The target is the HicB-like antitoxin of toxin-antitoxin system domain-containing protein from the Microgenomates group.

Target sequence: MDTRVHSYRVIIEKESQKKGFVYVAYAPTLGISDFGKTIDEAVKNIEKAIKLFLETLIELKKPIPDPDSDEYFVTTSKVKILSSAV

Starting nanobody: QVQLQESGGGLVQAGDSLRLSCAASGRTFRNNNMGWFRQAPGKEREFVAASGIVDLIADSVKGRFTISRNNAKNTVYLQMNSLKPEDTAVYYCVAAGNLFLLYRGLPGRLEYWGQGTQVTVSS

Backbone model:
Amino acid sequence: MDTRVHSYRVIIEKESQKKGFVYVAYAPTLGISDFGKTIDEAVKNIEKAIKLFLETLIELKKPIPDPDSDEYFVTTSKVKILSSAV
Amino acid sequence: QVQLQESGGGLVQAGDSLRLSCAASGRTFRNNNMGWFRQAPGKEREFVAASGIVDLIADSVKGRFTISRNNAKNTVYLQMNSLKPEDTAVYYCVAAGNLFLLYRGLPGRLEYWGQGTQVTVSS
């Protein structure tokens, strides 16, 4: 059997809840998300969700979105602005 | 958190058309993974349509219903043509992390449901 690994970008953000927070994992190329109490849990959950999503596309005979590129860099830009308080 | 506001339901005659709208407000998960379920009296909730990177339409309404979206307004629409009395139901807007799981009868993760809007089709 020939198995191919499909790589998709995942972005994880902490989201506040009534009690504490969760980590939400989002796969922008596929348009799906999942969550977990830890980053590791969120990663494991989104991996399972991606697998099921792709299997559903195959079952429906829909095209599989191309994998994301190997090179991907993310950073944060912090900018100070003067705001007008009303 | 996500809030869903449905509109466009009502009473119509068989053969009429109706357009449902569902606007999402608050934090969304960037993909606007939204869709529609319906529940007729005495029946289980059933999938109608989902809009995501691909669109899904239930076989029971294929050719009569279409789903579309306006990403700028964070809104999904269900265009219902050639309505039949069988289409009478409460229509629920849903947003989820993975609507394809809901399509498969699995928990959709991060599920948000609207209050529902009544559609009644008289013969």

All structures and outcomes here are predicted rather than measured, so real binding may differ.

## Design 1: positions 53, 104, 110

With I to V at position 53, R to L at 104 and L to F at 110, the nanobody looks like a worse predicted binder than the start, which remains the working design. The variant cannot be placed reliably. Leucine cannot reproduce binder R104's hydrogen bonds to target L52 and T56 or its salt bridge to E59, a possible cost.

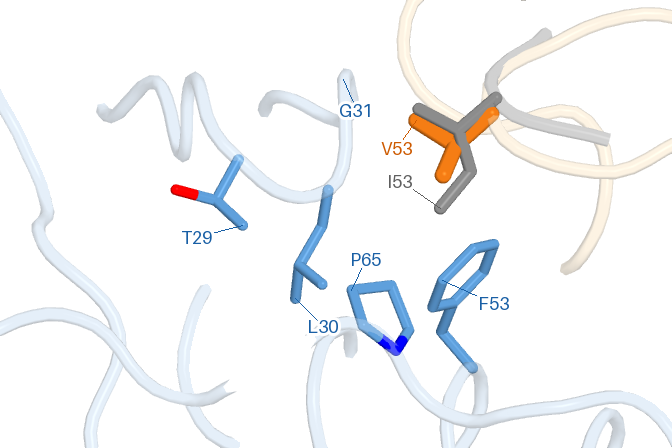
I to V at 53, with the old side chain gray, the new one orange and target L30, F53 and P65 blue. Throughout, dashed lines are the polar contacts of just the one model drawn; the text goes by what most predictions agree on, which may be fewer bonds.

## Design 2: positions 27, 100, 103

For R to I at position 27, F to W at 100 and Y to S at 103, the interface is predicted to bind worse. No dependable pose emerges. The replacements remove the charge pairing with target E15, enlarge the ring against target F53, T56 and L57, and shrink the side chain covering target L60.

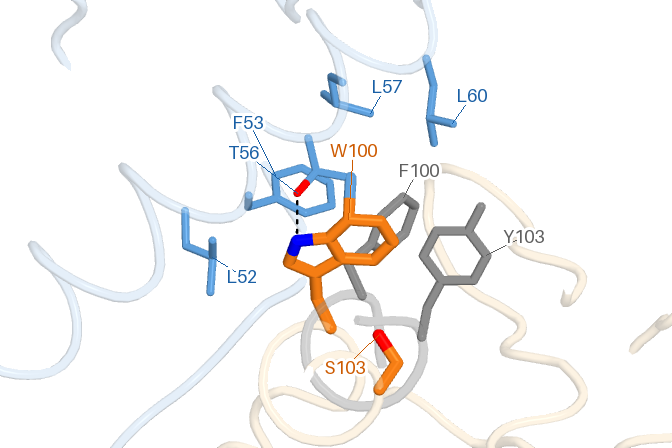
F to W at 100 and Y to S at 103, near target F53, T56, L57 and L60.

## Design 3: positions 29, 30, 56

The variant with F to Y at position 29, R to L at 30 and L to S at 56 is expected to bind worse. Its placement is uncertain, but it plausibly misses binder R30's salt bridge to target E13 and binder L56's hydrophobic contact with target L60.

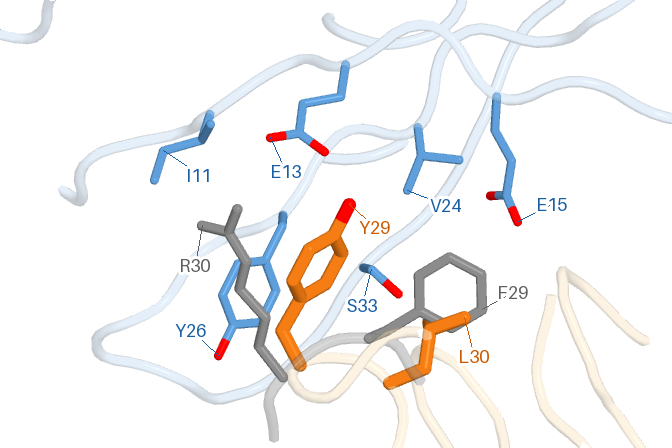
F to Y at 29 and R to L at 30, near target E13, E15 and Y26.

## Design 4: positions 104, 110

From what the model says, R to L at position 104 with L to F at 110 likely diminishes binding. This is design 1 with binder I53 intact, so the pair suffices to unsettle the pose. Either the lost arginine contacts or a bulkier side chain against target D34 and F35 could be responsible.

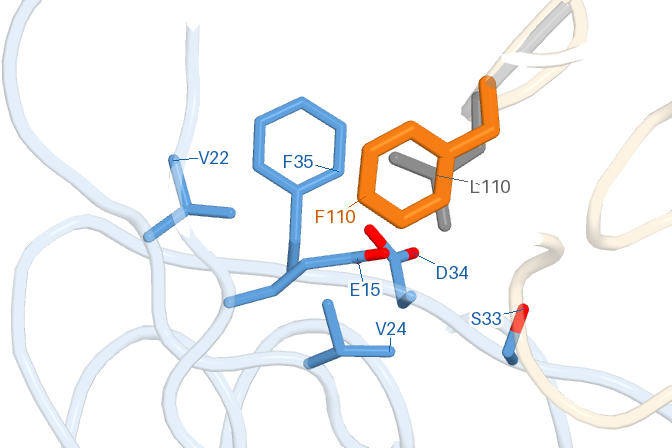
L to F at 110, beside target S33, D34 and F35.

## Design 5: positions 33, 97, 104

Next come N to L at position 33, G to K at 97 and R to V at 104. Predicted binding is far weaker than the working design's, with no reliable pose. Binder N33 and G97 originally hydrogen-bond to the backbone of target G31 and S33, so disturbing this strand pairing may contribute.

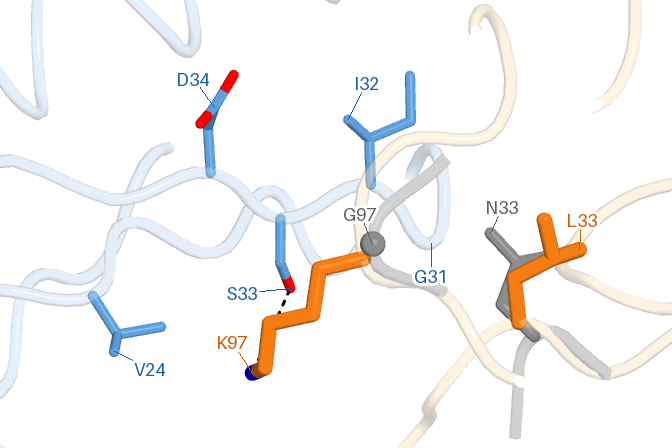
G to K at 97 and N to L at 33, along target G31, I32 and S33.

## Design 6: positions 31, 99, 100

With N to L at position 31, L to I at 99 and F to V at 100, predicted affinity seems higher, and this becomes the working design.

Binder I99 reaches target F53, whereas leucine had no lasting contact. Binder V100 keeps target F53 and T56 and trades L57 for L52, suggesting that compact, branched side chains fit this hydrophobic helix face. Binder L56 shifts from target L60 to K62, while position 31 makes no consistent contact before or after.

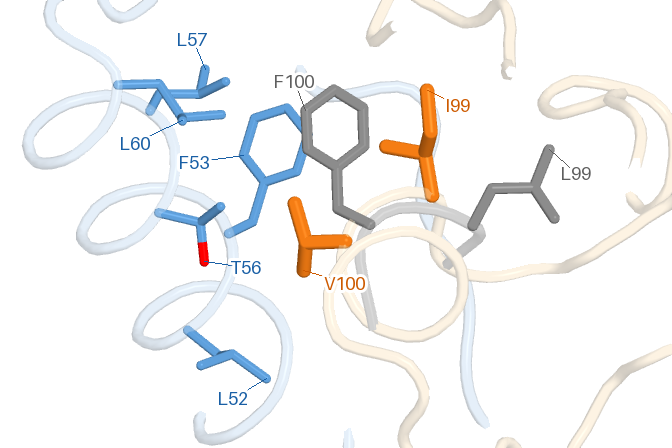
F to V at 100 and L to I at 99, against target L52, F53 and T56.

## Design 7: positions 53, 55, 104

The variant with I to V at position 53, D to E at 55 and R to L at 104 looks like a better binder in the prediction, and all three carry forward.

The contacts do not explain the gain. Binder V53 keeps target L30 but loses F53 and P65, binder E55 only grazes target K62, and binder L104 retains target L52 without arginine's polar bonds. Two of these replacements appeared in design 1, so the accompanying changes evidently matter.

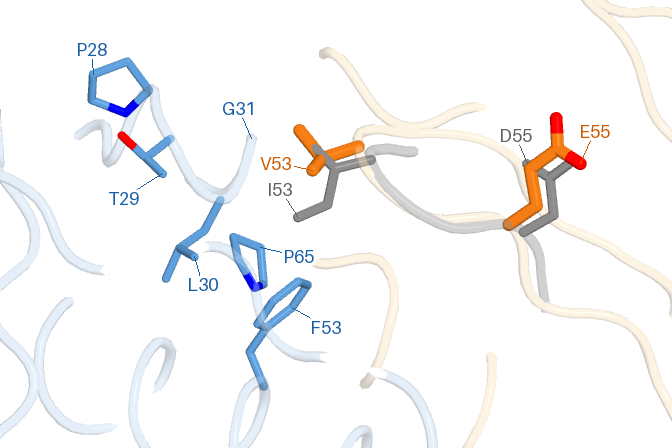
I to V at 53 and D to E at 55, with target L30, F53 and P65.

## Design 8: positions 101, 105

For L to R at position 101 and G to Q at 105, the modelled interface binds better, and both join the working design. Binder R101 only brushes target L52, where leucine packed, and position 105 still has no stable contact. Polar residues may suit these peripheral sites, but the contacts offer no clear explanation.

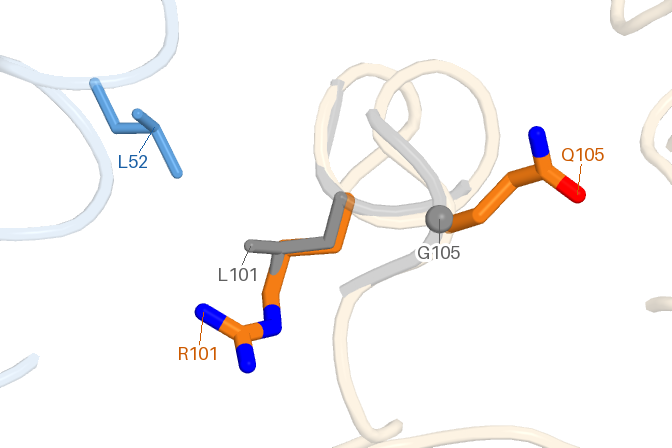
L to R at 101 and G to Q at 105, with target L52.

## Design 9: positions 30, 97, 99

The variant with R to S at position 30, G to S at 97 and I to N at 99 is predicted to bind far worse. It has no trustworthy pose. In the working design, R30 now forms salt bridges with target E13 and E15 and lies against Y26. Serine lacks that charge and reach, and asparagine at 99 is probably a poor partner for target F53.

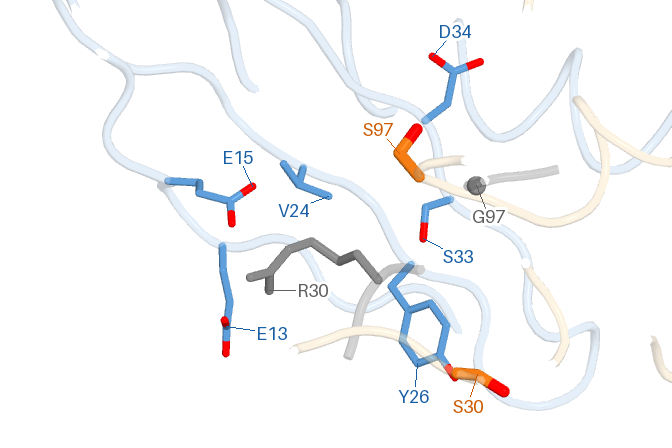
R to S at 30 and G to S at 97, overlaid on the earlier pose near target E13, E15, Y26 and S33.

## Design 10: positions 28, 33, 97

According to the model, T to N at position 28, N to L at 33 and G to Y at 97 likely diminish binding greatly. Binder Y97 keeps the backbone bond to target S33, hydrogen-bonds to E15 and packs against V24 and F35. However, position 33 loses its bond to target G31, and binder L110 leaves target S33. Those losses may outweigh the added contacts.

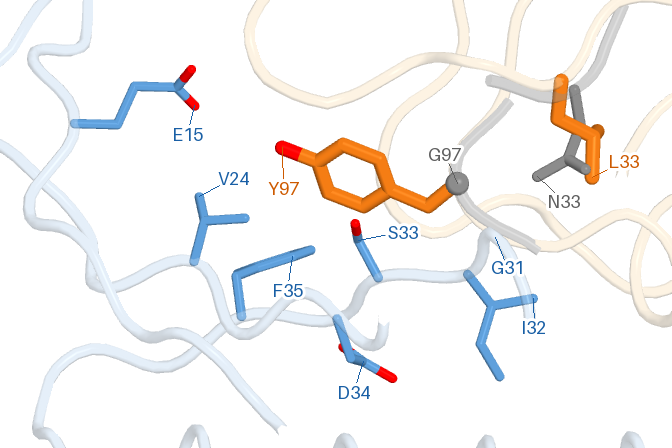
G to Y at 97 and N to L at 33, near target E15, V24, G31, S33 and F35.

## Design 11: positions 30, 99, 100

Here the replacements are R to G at position 30, I to L at 99 and V to F at 100. Computed binding is far weaker. Binder G30 keeps a backbone bond to target S33 but loses the salt bridges, although binder R27 picks up target E13. The two reversions give up position 99's contact with target F53 and shift position 100 from target L52 toward L57 and L60. Either patch could account for the drop.

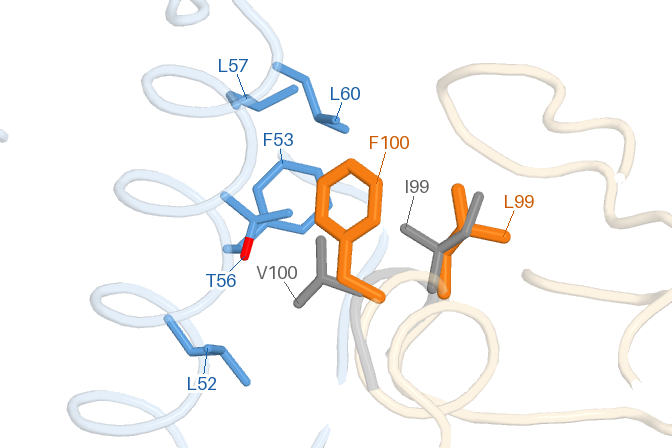
V to F at 100 and I to L at 99, with target L52, F53, T56, L57 and L60.

## Design 12: positions 54, 110

With V to W at position 54 and L to T at 110, predicted affinity appears lower. Binder W54 adds target F53 to its contact with L57, but binder T110 loses leucine's hold on target S33, D34 and F35. Binder R109 also stops packing against target D34, so the strand may lose more than the helix gains.

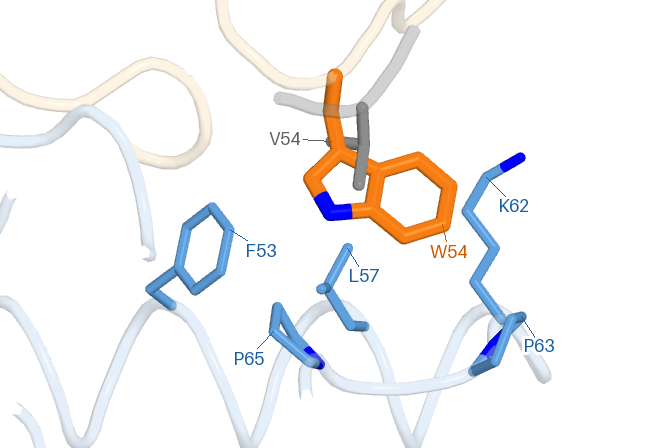
V to W at 54, beside target F53 and L57.

## Design 13: positions 56, 97, 100

The variant with L to F at position 56, G to A at 97 and V to F at 100 is expected to bind far worse. Binder F56 gains target L60, but binder A97 loses the backbone bond to target S33. With F100 back in the binder, neighboring I99 lets go of target F53, hinting that the larger ring displaces the loop.

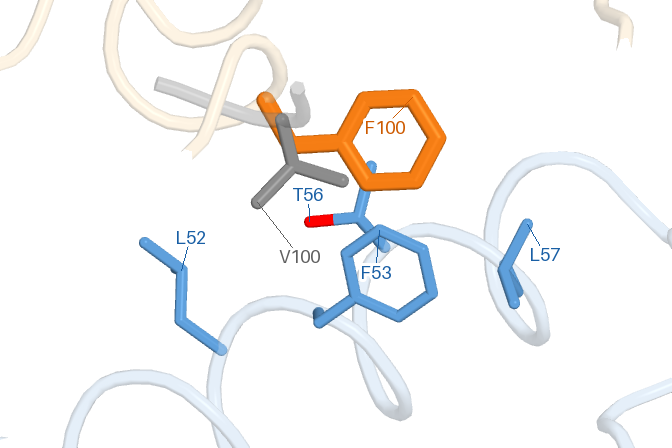
V to F at 100, against target L52, F53, T56 and L57.

## Design 14: positions 30, 104, 106

For R to S at position 30, L to F at 104 and L to M at 106, the interface is predicted to bind far worse. Binder L104 by now touches target L52 and T56. Phenylalanine keeps only T56, while binder M106 takes up target L52. Since that exchange looks modest, position 30's lost contacts with target E13, E15 and Y26 are the likelier cause.

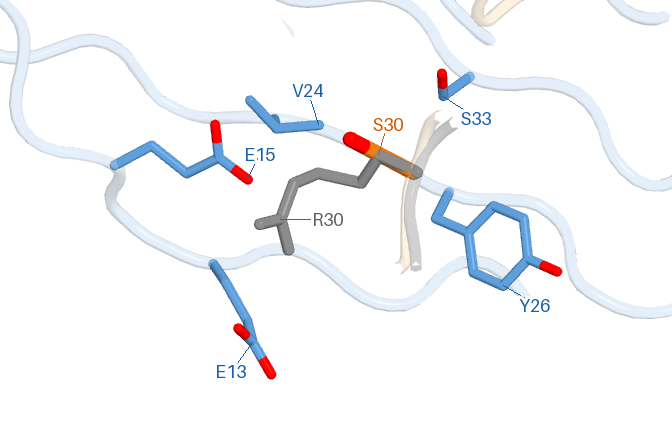
R to S at 30, near target E13, E15, Y26 and S33.

## Design 15: positions 101, 103, 110

The model suggests that R to Y at position 101, Y to A at 103 and L to Y at 110 sharply diminish binding. Without a credible pose, reasons are tentative. Alanine probably cannot reach target L60, and tyrosine at 110 may fit poorly against target S33, D34 and F35.

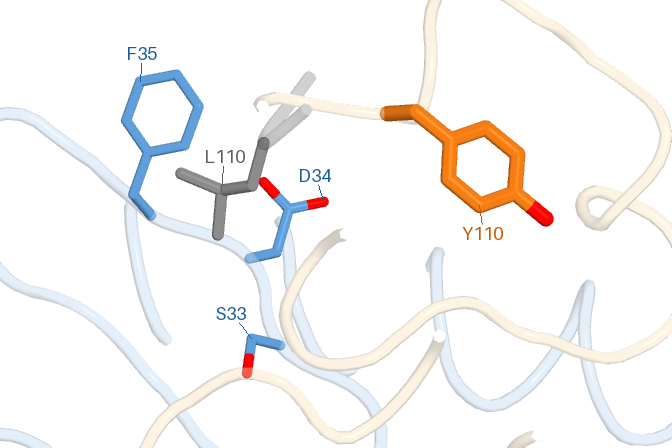
L to Y at 110, overlaid on the earlier pose beside target S33, D34 and F35.

## Design 16: positions 30, 53, 100

This design has R to N at position 30, V to M at 53 and V to H at 100. It is predicted to bind far more weakly. Binder M53 still meets target L30, but position 30 loses its salt bridges. Binder H100 brings a polar ring against target I32, L52 and F53, possibly explaining why binder N98 and I99 lose their packing there.

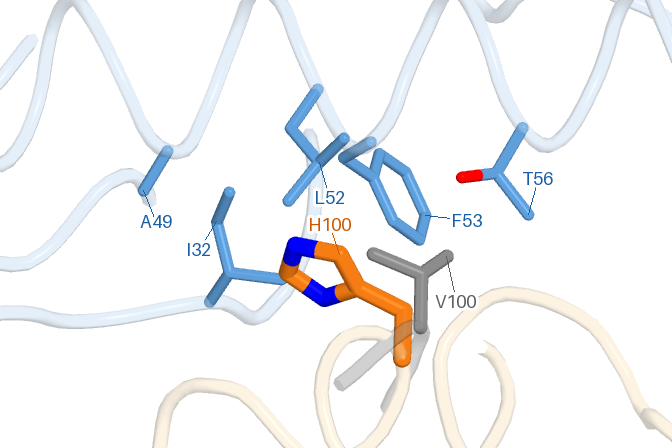
V to H at 100, among target I32, L52, F53 and T56.

## Design 17: positions 56, 97, 110

With L to F at position 56, G to Q at 97 and L to R at 110, predicted affinity seems about the same, so the working design stays. Binder F56 adds target L57 and L60, and binder Q97 keeps the backbone bond to target S33 while adding a side-chain bond. Binder R110 trades packing on target S33 and D34 for a salt bridge to E15. Gains and losses may cancel.

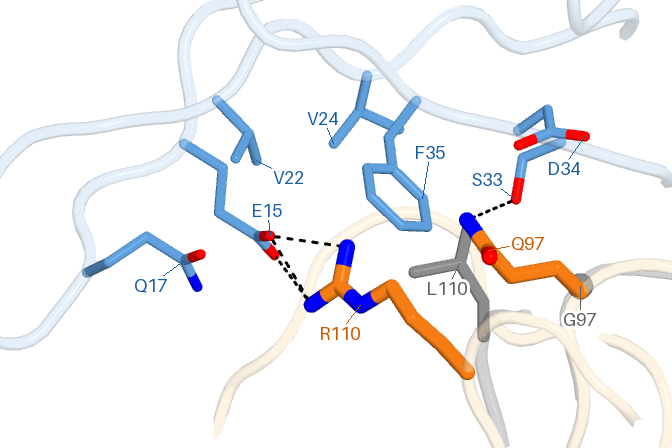
L to R at 110 and G to Q at 97, near target E15, S33, D34 and F35.

## What the predictions favor

Design 8 is best overall, with far better predicted binding than the start and a moderately confident interface. It combines the replacements from designs 6, 7 and 8.

Final nanobody: QVQLQESGGGLVQAGDSLRLSCAASGRTFRLNNMGWFRQAPGKEREFVAASGVVELIADSVKGRFTISRNNAKNTVYLQMNSLKPEDTAVYYCVAAGNIVRLYLQLPGRLEYWGQGTQVTVSS

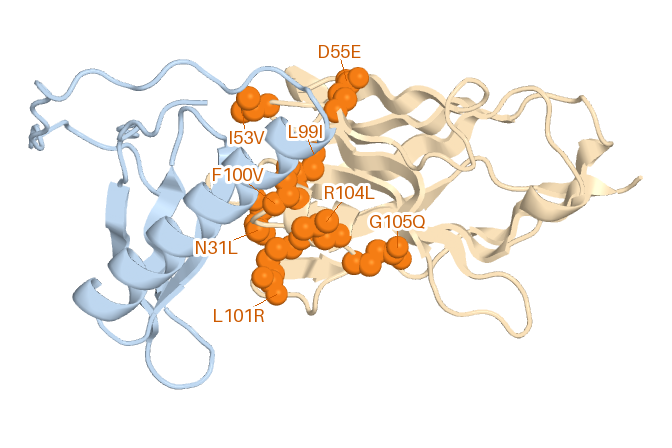
The final complex, with the target pale blue, the binder pale orange and changed side chains as orange spheres.

No replacement appears alone, so individual preferences are inferences. Against the target helix around L52, F53 and T56, the predictions favor aliphatic binder residues I99, V100 and L104. Binder V53, V54 and Y103 extend that hydrophobic cover to target L30, L57 and L60.

Along the target's strands, they favor binder R30 beside acidic E13 and E15, and hydrogen bonds from binder N33 and G97 to the target backbone. Binder R109 pairs with target D34, while binder L110 packs alongside. Glutamine at 97 and arginine at 110 are tolerated together when position 56 is phenylalanine.

In the binder, the predictions argue against removing R30 or N33, placing rings at 100 or 110, or adding bulk at the expense of the strand contacts.